# Designing a minibinder against a RelE/ParE family toxin

The target is a RelE/ParE family toxin from a type II toxin-antitoxin system of Chromatiaceae.

Target sequence: MTKLVISASARRDIAGALQHSGKRWGEKQRRHYRLLIENALGDLLDIPEPPASRARDEIRPGIRTFHIARRGHPARHLIVYRVAPDGIIQVIRLLHDAMELSRAILDISDEK

Starting binder sequence: SKEEAEELAALARDLKRKGKNPDNLKDLAEMVLENFKFKGLSEEDKEKFIKILKEKPGGMSPEEFNKLPDYEKVRKLARQAIIFFELGPDYLEQ

Folding the sequences together gives this model.
Amino acid sequence: MTKLVISASARRDIAGALQHSGKRWGEKQRRHYRLLIENALGDLLDIPEPPASRARDEIRPGIRTFHIARRGHPARHLIVYRVAPDGIIQVIRLLHDAMELSRAILDISDEK
Amino acid sequence: SKEEAEELAALARDLKRKGKNPDNLKDLAEMVLENFKFKGLSEEDKEKFIKILKEKPGGMSPEEFNKLPDYEKVRKLARQAIIFFELGPDYLEQ
Repeated sequence: MTKLVISASARRDIAGALQHSGKRWGEKQRRHYRLLIENALGDLLDIPEPPASRARDEIRPGIRTFHIARRGHPARHLIVYRVAPDGIIQVIRLLHDAMELSRAILDISDEK
Repeated sequence: SKEEAEELAALARDLKRKGKNPDNLKDLAEMVLENFKFKGLSEEDKEKFIKILKEKPGGMSPEEFNKLPDYEKVRKLARQAIIFFELGPDYLEQ
């Protein structure tokens, strides 16, 4: 079965985004944002390179981004991930779409 | 993969052969957890997962989920379990 691994940095990113959403807009919005993140992760398990994802090899070979926003469900975060040679989805970060990706990604551990 | 798809289809058939109701979300969830070898799960952790499924099985409304073929129901729940347990059961209680 296809597997997904979430890095420690990505777990912290997700927790932070949810905490911010909850403090800013309340528990109902936090649960909605959580579901949006979970559904985006699920999409990657279904199709590791979905059409809406983007290769970002200019930053680091093999890196891809996948925005979590959906029609009618706005959001401002990207999943930064890699598909390992064995097909495992390696979730590296959850970053705000206004961030400079090259700087944010330089701090990750290289799983290769 | 093709092997995973065939394995999921076999599990859906086994559910029906064992007299379990695939429309019973609890039965379906337990079958998924047992057959995809989520080891070390306490009954508390299983109940947390089942509780999340009642609201959004497969990440969708119960109405949408119930329209899926049995194979897709199993696949969506397995997908959901992978994410839930990789994030950790306590993540969802924050």

All structures and binding outcomes here are predicted by a model, and none has been measured in an experiment.

## 1. Arg79→His

What does Arg79→His, in helix 5, do to the starting binder?

The design ranks better and becomes the reference, the best so far and the base for further swaps. Arg79 lies against the target's Gly42, Leu45 and Asp46, forming a salt bridge with the last. Histidine keeps the Leu45 and Asp46 contacts without the bridge, so that charge pair appears dispensable. Elsewhere, binder Tyr91 gains a hydrogen bond to target Glu38.

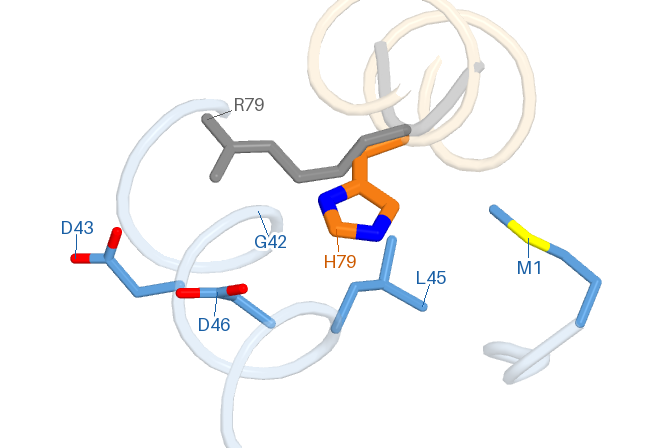
Arg79→His near target Gly42, Leu45 and Asp46, with the old side chain in gray, the new one in orange and target residues in blue. In every panel, a dashed line is a polar contact in that particular model; the text counts only contacts that most of the models share.

## 2. His79→Asp

How does the same position respond to His79→Asp?

It ranks far worse, and the model cannot place the binder reliably. Histidine rests against target Leu45 and Asp46, so aspartate probably brings one negative charge too near another while covering the leucine poorly. His79 stays.

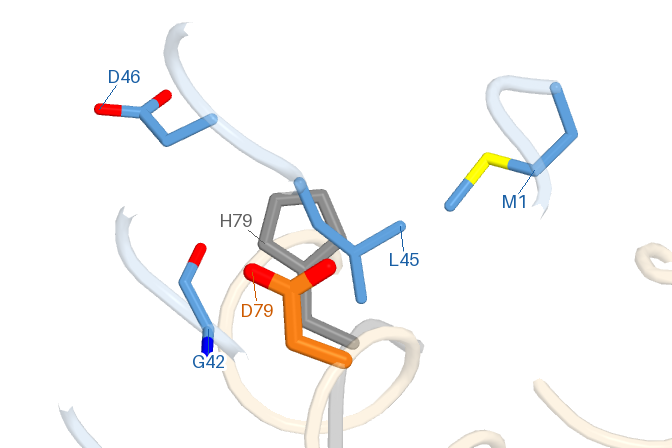
His79→Asp laid onto the earlier design's pose, beside target Gly42, Leu45 and Asp46.

## 3. Ser1→Thr, Glu4→Asp, Glu7→His, Glu86→Ile

What happens when Ser1→Thr, Glu4→Asp and Glu7→His, near the binder's N-terminus, join Glu86→Ile in helix 5?

The design scores far below the reference, with no dependable binding mode. In the reference, the N-terminal positions lie by target Met1 and Thr2, while Glu86 runs along the target's Leu4, Val5 and Ile6 and hydrogen-bonds to the Ile6 backbone. An isoleucine side chain cannot make that bond, a plausible cause, although no swap is isolated.

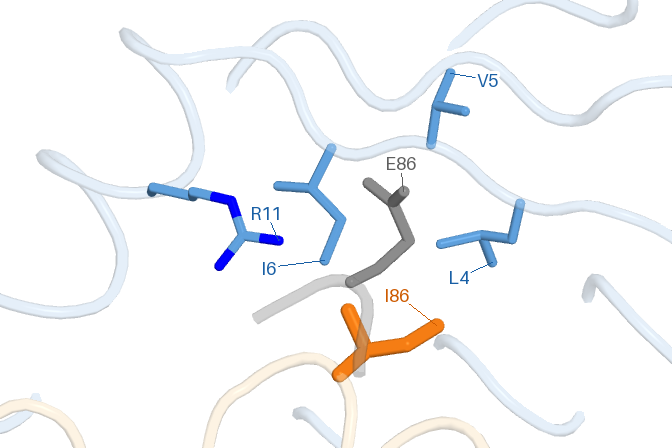
Glu86→Ile with target Leu4, Val5, Ile6 and Arg11.

## 4. Phe36→Gly, Ile83→Pro

How does the binder fare with Phe36→Gly in helix 2 and Ile83→Pro in helix 5?

It ranks far lower, and its placement becomes uncertain. Phe36 had covered target Met1, and Ile83 the target's Leu41 and Leu45. Both swaps remove hydrophobic surface and introduce residues that tend to destabilize helices, so either could be responsible.

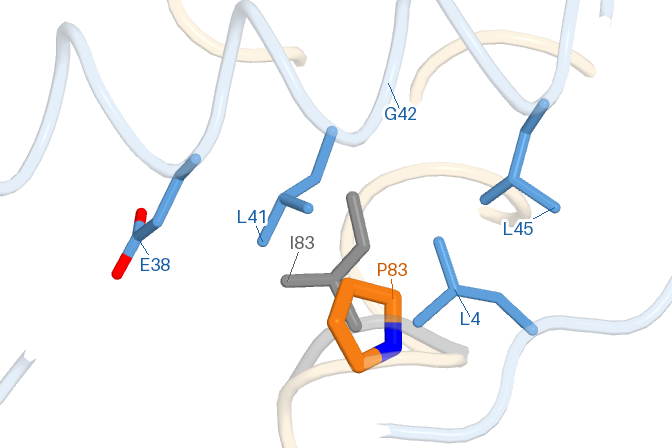
Ile83→Pro overlaid on the earlier design's pose, near target Glu38, Leu41 and Leu45.

## 5. Ile83→Val

What is the effect of Ile83→Val alone?

By the model, this design is far less likely to bind, and no convincing complex emerges. Valine is also hydrophobic and branched, but one carbon smaller. The result suggests that isoleucine's full reach toward target Leu41 and Leu45 matters.

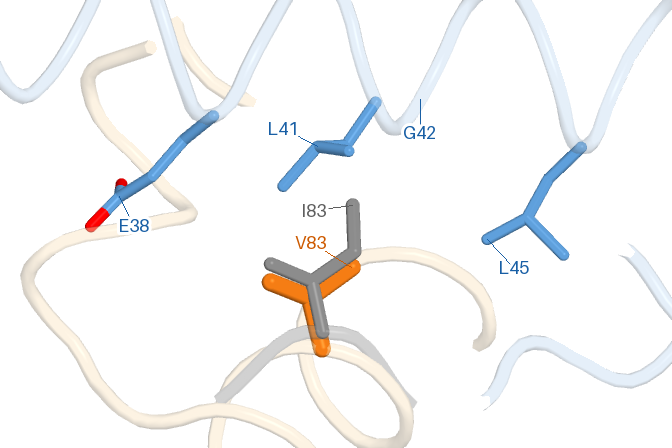
Ile83→Val laid onto the earlier design's pose, facing target Leu41, Gly42 and Leu45.

## 6. Asn66→Glu, Ile83→Leu, Glu86→Tyr

Where does a design with Asn66→Glu, Ile83→Leu and Glu86→Tyr land?

It scores far below the reference and has no reliable docked position. Asn66, in helix 4, had no lasting target contact, so suspicion falls on the other swaps. Leucine changes the shape offered to target Leu41 and Leu45, and tyrosine puts a bulky ring where glutamate bonded to the target's strand. Their effects cannot be separated here.

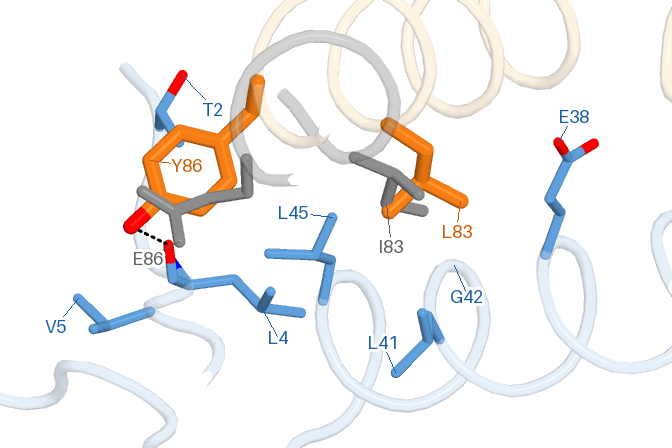
Glu86→Tyr and Ile83→Leu with target Leu4, Val5, Leu41 and Leu45.

## 7. Phe84→Leu, Glu86→Gln

What follows from pairing Phe84→Leu with Glu86→Gln in helix 5?

The pair ranks higher, and both swaps enter the reference. Gln86 preserves the contacts with target Leu4, Val5 and Ile6, including the backbone hydrogen bond. Its neutral amide may suit this nonpolar stretch better than a charge does. Leu84 grazes target Glu38, whereas phenylalanine had no steady partner, and either swap could supply the gain.

Elsewhere, binder Glu4 and Lys76 gain salt bridges to target Lys3 and Asp46, respectively, and the Tyr91 backbone bonds to target Arg34. Contacts with target Met1 and Thr2 are lost.

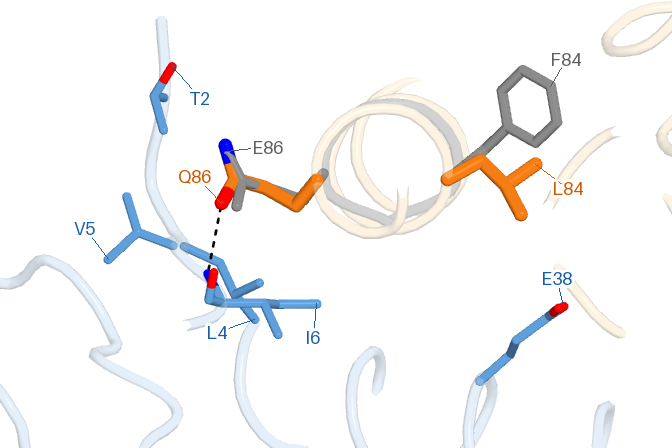
Glu86→Gln and Phe84→Leu with target Leu4, Val5, Ile6 and Glu38.

## 8. Leu8→Ile, Ala12→Leu, Lys56→Phe

How do Leu8→Ile and Ala12→Leu in helix 1 combine with Lys56→Phe in a loop?

The design scores above the reference and replaces it. Phenylalanine lies against target Leu35, as lysine did, and positions 8 and 12 have no consistent target contact before or after. Binder Glu4 and Phe36 return to target Met1, while the salt bridges and backbone bond gained in design 7 disappear. These contacts do not clearly explain the gain.

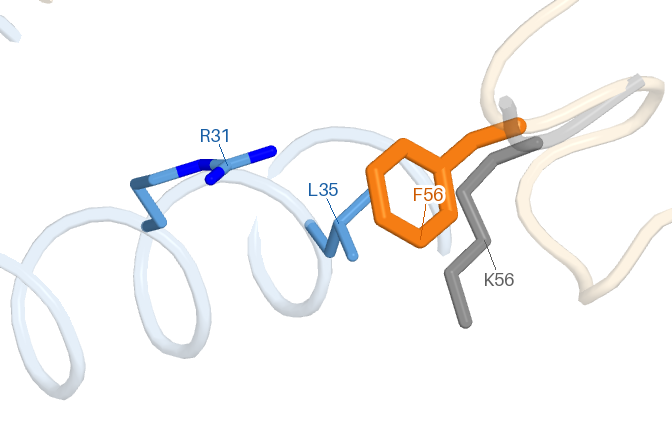
Lys56→Phe beside target Arg31 and Leu35.

## 9. Glu7→Gln, Glu55→Phe, His79→Asn, Glu93→Lys

What comes of making Glu7→Gln, Glu55→Phe, His79→Asn and Glu93→Lys together?

This combination ranks worse. Asn79 stays on target Leu45 and adds hydrogen bonds to target Lys3 and Asp46. However, position 7 loses its bond to the target's Met1 backbone, position 55 its faint contact with target Arg31, and binder Ile82 its contact with Leu45. Position 93 remains without a steady partner. New hydrogen bonds evidently do not guarantee a better ranking.

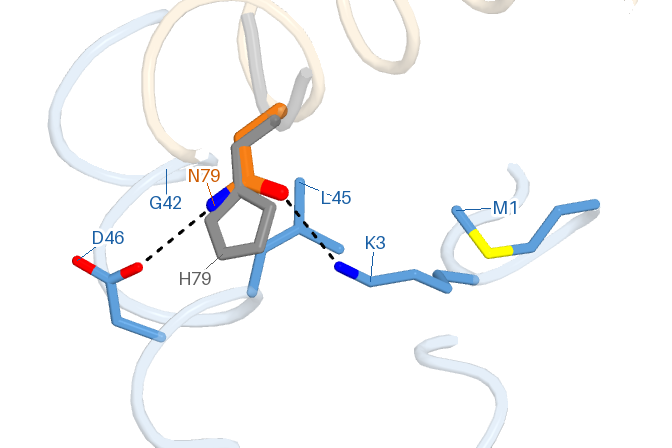
His79→Asn with target Lys3, Leu45 and Asp46.

## 10. Tyr71→Glu

How does Tyr71→Glu, early in helix 5, affect the ranking?

It stays about level, and the swap is not kept. Neither side chain consistently reaches the target. Binder Glu4 and Lys76 regain their salt bridges and Ile82 leaves target Leu45, with no evident net effect.

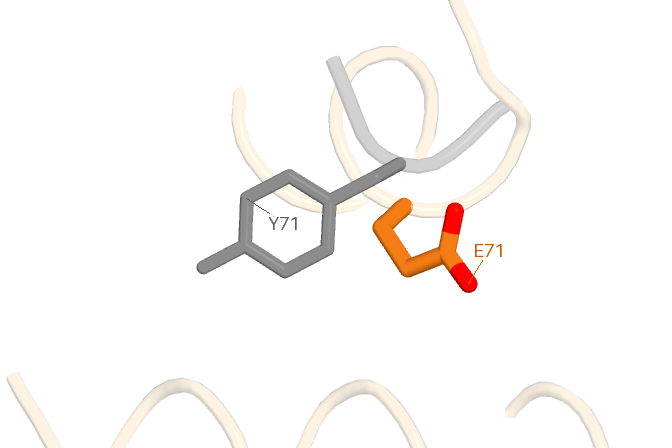
Tyr71→Glu, with no target residue close enough to be drawn.

## 11. Glu3→Arg

What does the charge reversal Glu3→Arg do in helix 1?

The design scores about the same, so the reference stands. Glutamate only brushes target Met1, and arginine finds no lasting partner, which suggests that charge matters little here. Neighboring Glu4 gains a salt bridge to target Lys3 without apparent benefit.

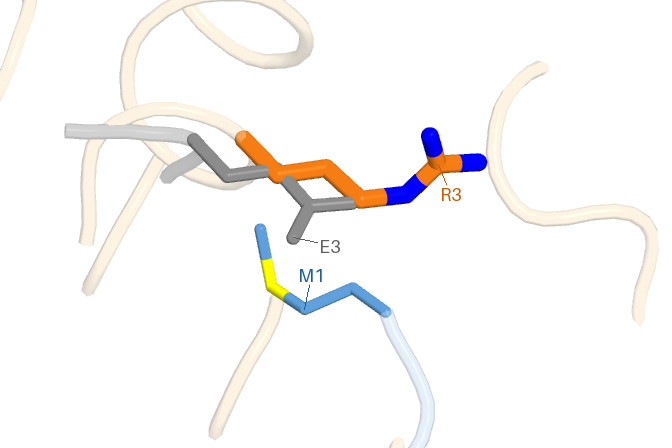
Glu3→Arg near target Met1.

## 12. Phe56→Lys

What if Phe56→Lys restores the original loop residue?

The ranking hardly moves, and Phe56 remains. Both residues lean on target Leu35, lysine presumably through the hydrocarbon part of its side chain. The gain in design 8 therefore probably came from Ile8, Leu12 or both, perhaps through packing within the binder.

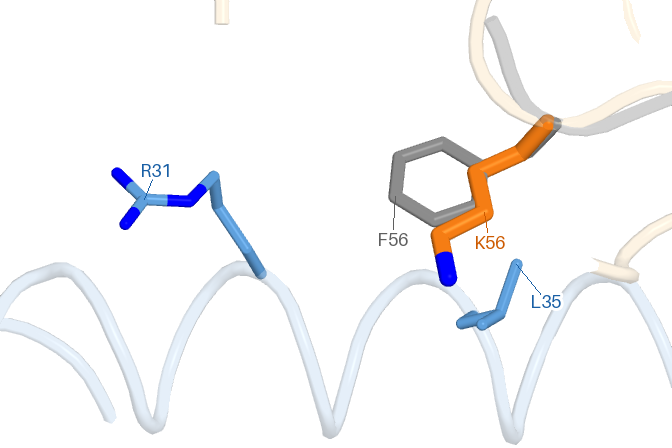
Phe56→Lys beside target Arg31 and Leu35.

## 13. Phe36→Leu, Ile52→Val, Tyr71→Glu, Val74→Ala

How does the binder respond to Phe36→Leu, Ile52→Val, Tyr71→Glu and Val74→Ala?

It is more likely to bind, by the model, and all four swaps pass into the reference. Position 36 lets go of target Met1, position 52 in helix 3 still skims target Arg34, and positions 71 and 74 have no steady target contact. Binder Ile82 also leaves target Leu45. The contacts do not account for the gain, and Tyr71→Glu alone was neutral.

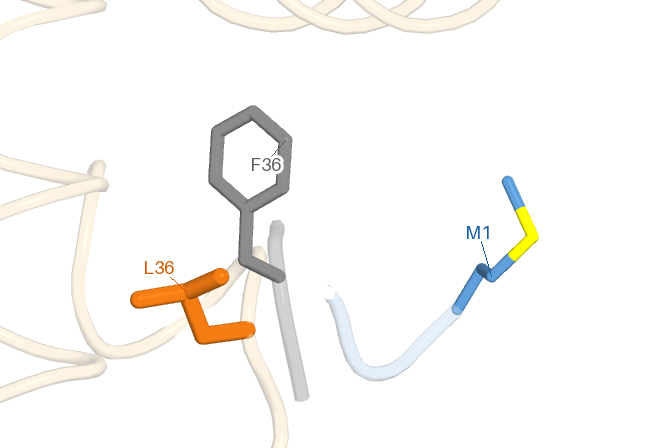
Phe36→Leu near target Met1.

## 14. Leu87→Gln

What is the result of Leu87→Gln in helix 5?

It ranks lower than the reference. Both side chains meet target Ile6, but a polar amide is probably a poorer partner than leucine for that hydrophobic residue.

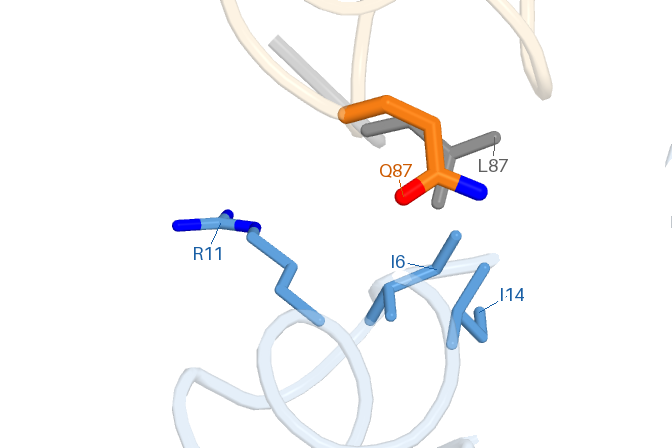
Leu87→Gln with target Ile6, Arg11 and Ile14.

## 15. Glu4→Asp, Arg75→Leu, Leu87→Val, Tyr91→Phe

Where do Glu4→Asp, Arg75→Leu, Leu87→Val and Tyr91→Phe leave the design?

It scores below the reference. Leu75 forfeits the salt bridge to target Asp46, and the shorter Val87 only grazes target Ile6. In helix 6, Phe91 adds contact with target Ile14 and Leu18 but, lacking a hydroxyl, loses tyrosine's hydrogen bonds to target Arg34 and Glu38. Any of these losses might outweigh the new bonds from Asp4 to the target's N-terminal backbone.

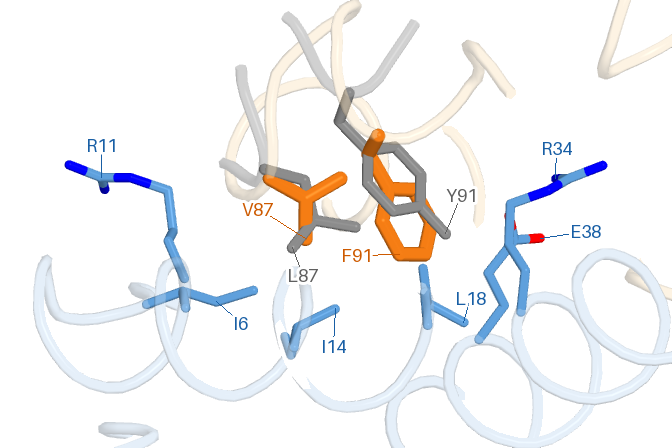
Tyr91→Phe and Leu87→Val with target Ile6, Ile14, Leu18, Arg34 and Glu38.

## 16. Phe56→Tyr, Arg75→Gln, Gln86→Leu

How does a design with Phe56→Tyr, Arg75→Gln and Gln86→Leu compare?

The model rates it less likely to bind. Tyr56 still meets target Leu35, but Gln75 cannot form a salt bridge with target Asp46. Leu86 loses the target's Val5 and the hydrogen bond to Ile6, although its backbone bonds to target Arg11. Either lost polar link could explain the drop.

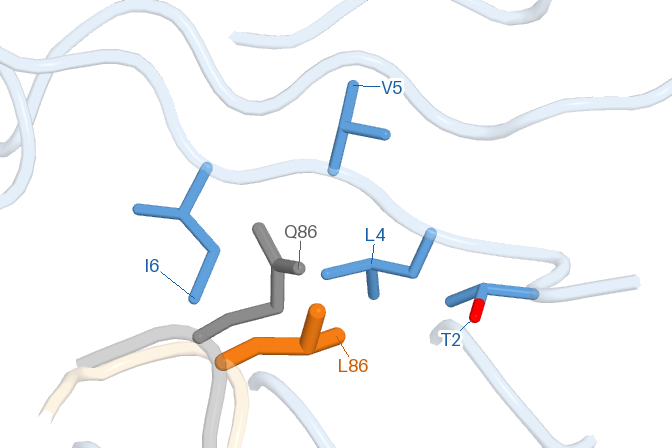
Gln86→Leu along target Leu4, Val5 and Ile6.

## 17. Ile83→Asn

What does Ile83→Asn do?

The design ranks far worse, and the model finds no trustworthy way to dock it. Asparagine would offer a polar group to target Leu41 and Leu45. Together with the valine result, this suggests that the site needs both hydrophobicity and a close fit.

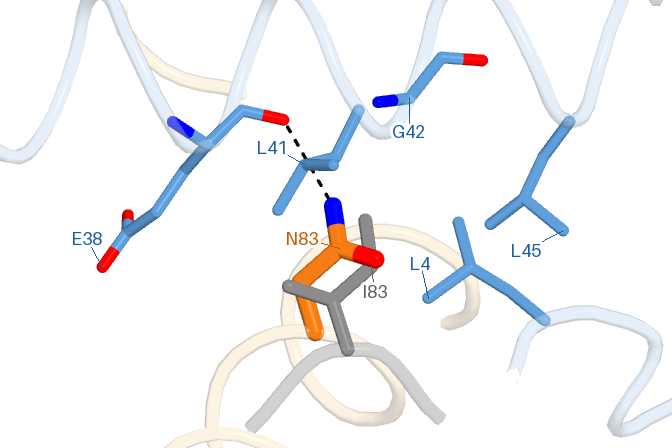
Ile83→Asn laid onto the earlier design's pose, near target Leu4, Leu41 and Leu45.

## 18. Ile82→Phe

How does Ile82→Phe fare, one residue earlier in the helix?

It ranks lower. Isoleucine only brushes target Leu4, whereas the ring presses against both Lys3 and Leu4. Binder Tyr91 gains contact with target Leu18, but Gln86 loses target Val5, so the added bulk may disturb the fit along the strand.

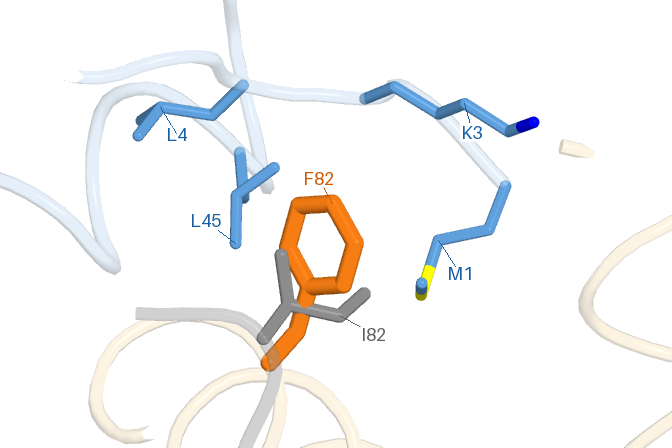
Ile82→Phe with target Met1, Lys3, Leu4 and Leu45.

## 19. Glu4→Leu, Leu84→Phe, Leu87→Val, Tyr91→Leu

What happens with Glu4→Leu, Leu84→Phe, Leu87→Val and Tyr91→Leu?

The design scores far below the reference, and the binder shifts on the target. Tyrosine's hydrogen bonds and packing with target Arg34 and Glu38 vanish as Leu91 settles by target Ala15. Val87 reaches target Ile6, Arg11 and Ile14, while binder Leu4 and Phe84 have no steady partner. Losing Tyr91 is a plausible cause, though it is not tested alone.

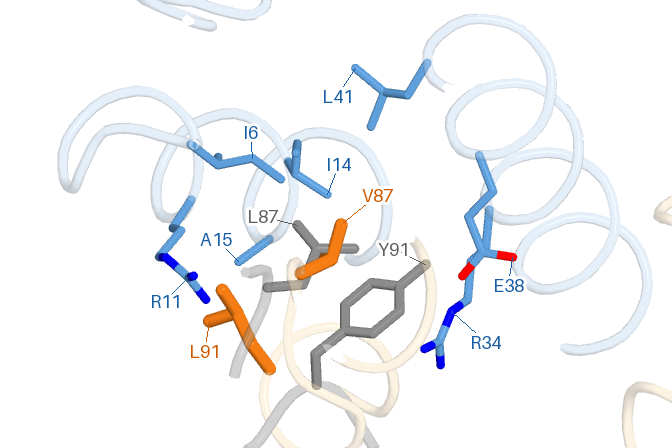
Tyr91→Leu and Leu87→Val with target Ile6, Ile14, Ala15, Arg34 and Glu38.

## The final design and what the target wants

Design 13 is the best overall and ranks far above the start. It carries Leu8→Ile, Ala12→Leu, Phe36→Leu, Ile52→Val, Lys56→Phe, Tyr71→Glu, Val74→Ala, Arg79→His, Phe84→Leu and Glu86→Gln, and its interface is predicted with confidence.

Final binder sequence: SKEEAEEIAALLRDLKRKGKNPDNLKDLAEMVLENLKFKGLSEEDKEKFIKVLKEFPGGMSPEEFNKLPDEEKARKLAHQAIILFQLGPDYLEQ

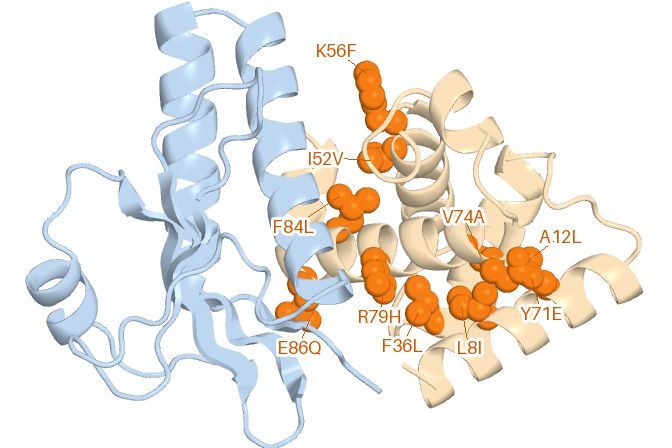
The final complex, with the target in pale blue, the binder in pale orange and side chains that differ from the start as orange spheres.

The predictions favor an interface carried by binder helices 5 and 6. Single swaps give the clearest evidence, favoring isoleucine at 83 against target Leu41 and Leu45, leucine at 87 against target Ile6, and histidine over arginine or aspartate at 79, beside Leu45.

Combined swaps suggest, less firmly, glutamine at 86 to bond with the target's Ile6 backbone, tyrosine at 91 to engage target Arg34 and Glu38, and a positive charge at 75, which joins Lys76 in pairing with target Asp46. In the binder's loop, the Gly59 backbone bonds to target Asn39, and either lysine or phenylalanine at 56 can cover target Leu35.

The predictions disfavor an acid at 79, a smaller or polar residue at 83, a polar amide at 87 and an aromatic ring at 82. They favor preserving the fit of this central patch over adding polar contacts near the target's N-terminus.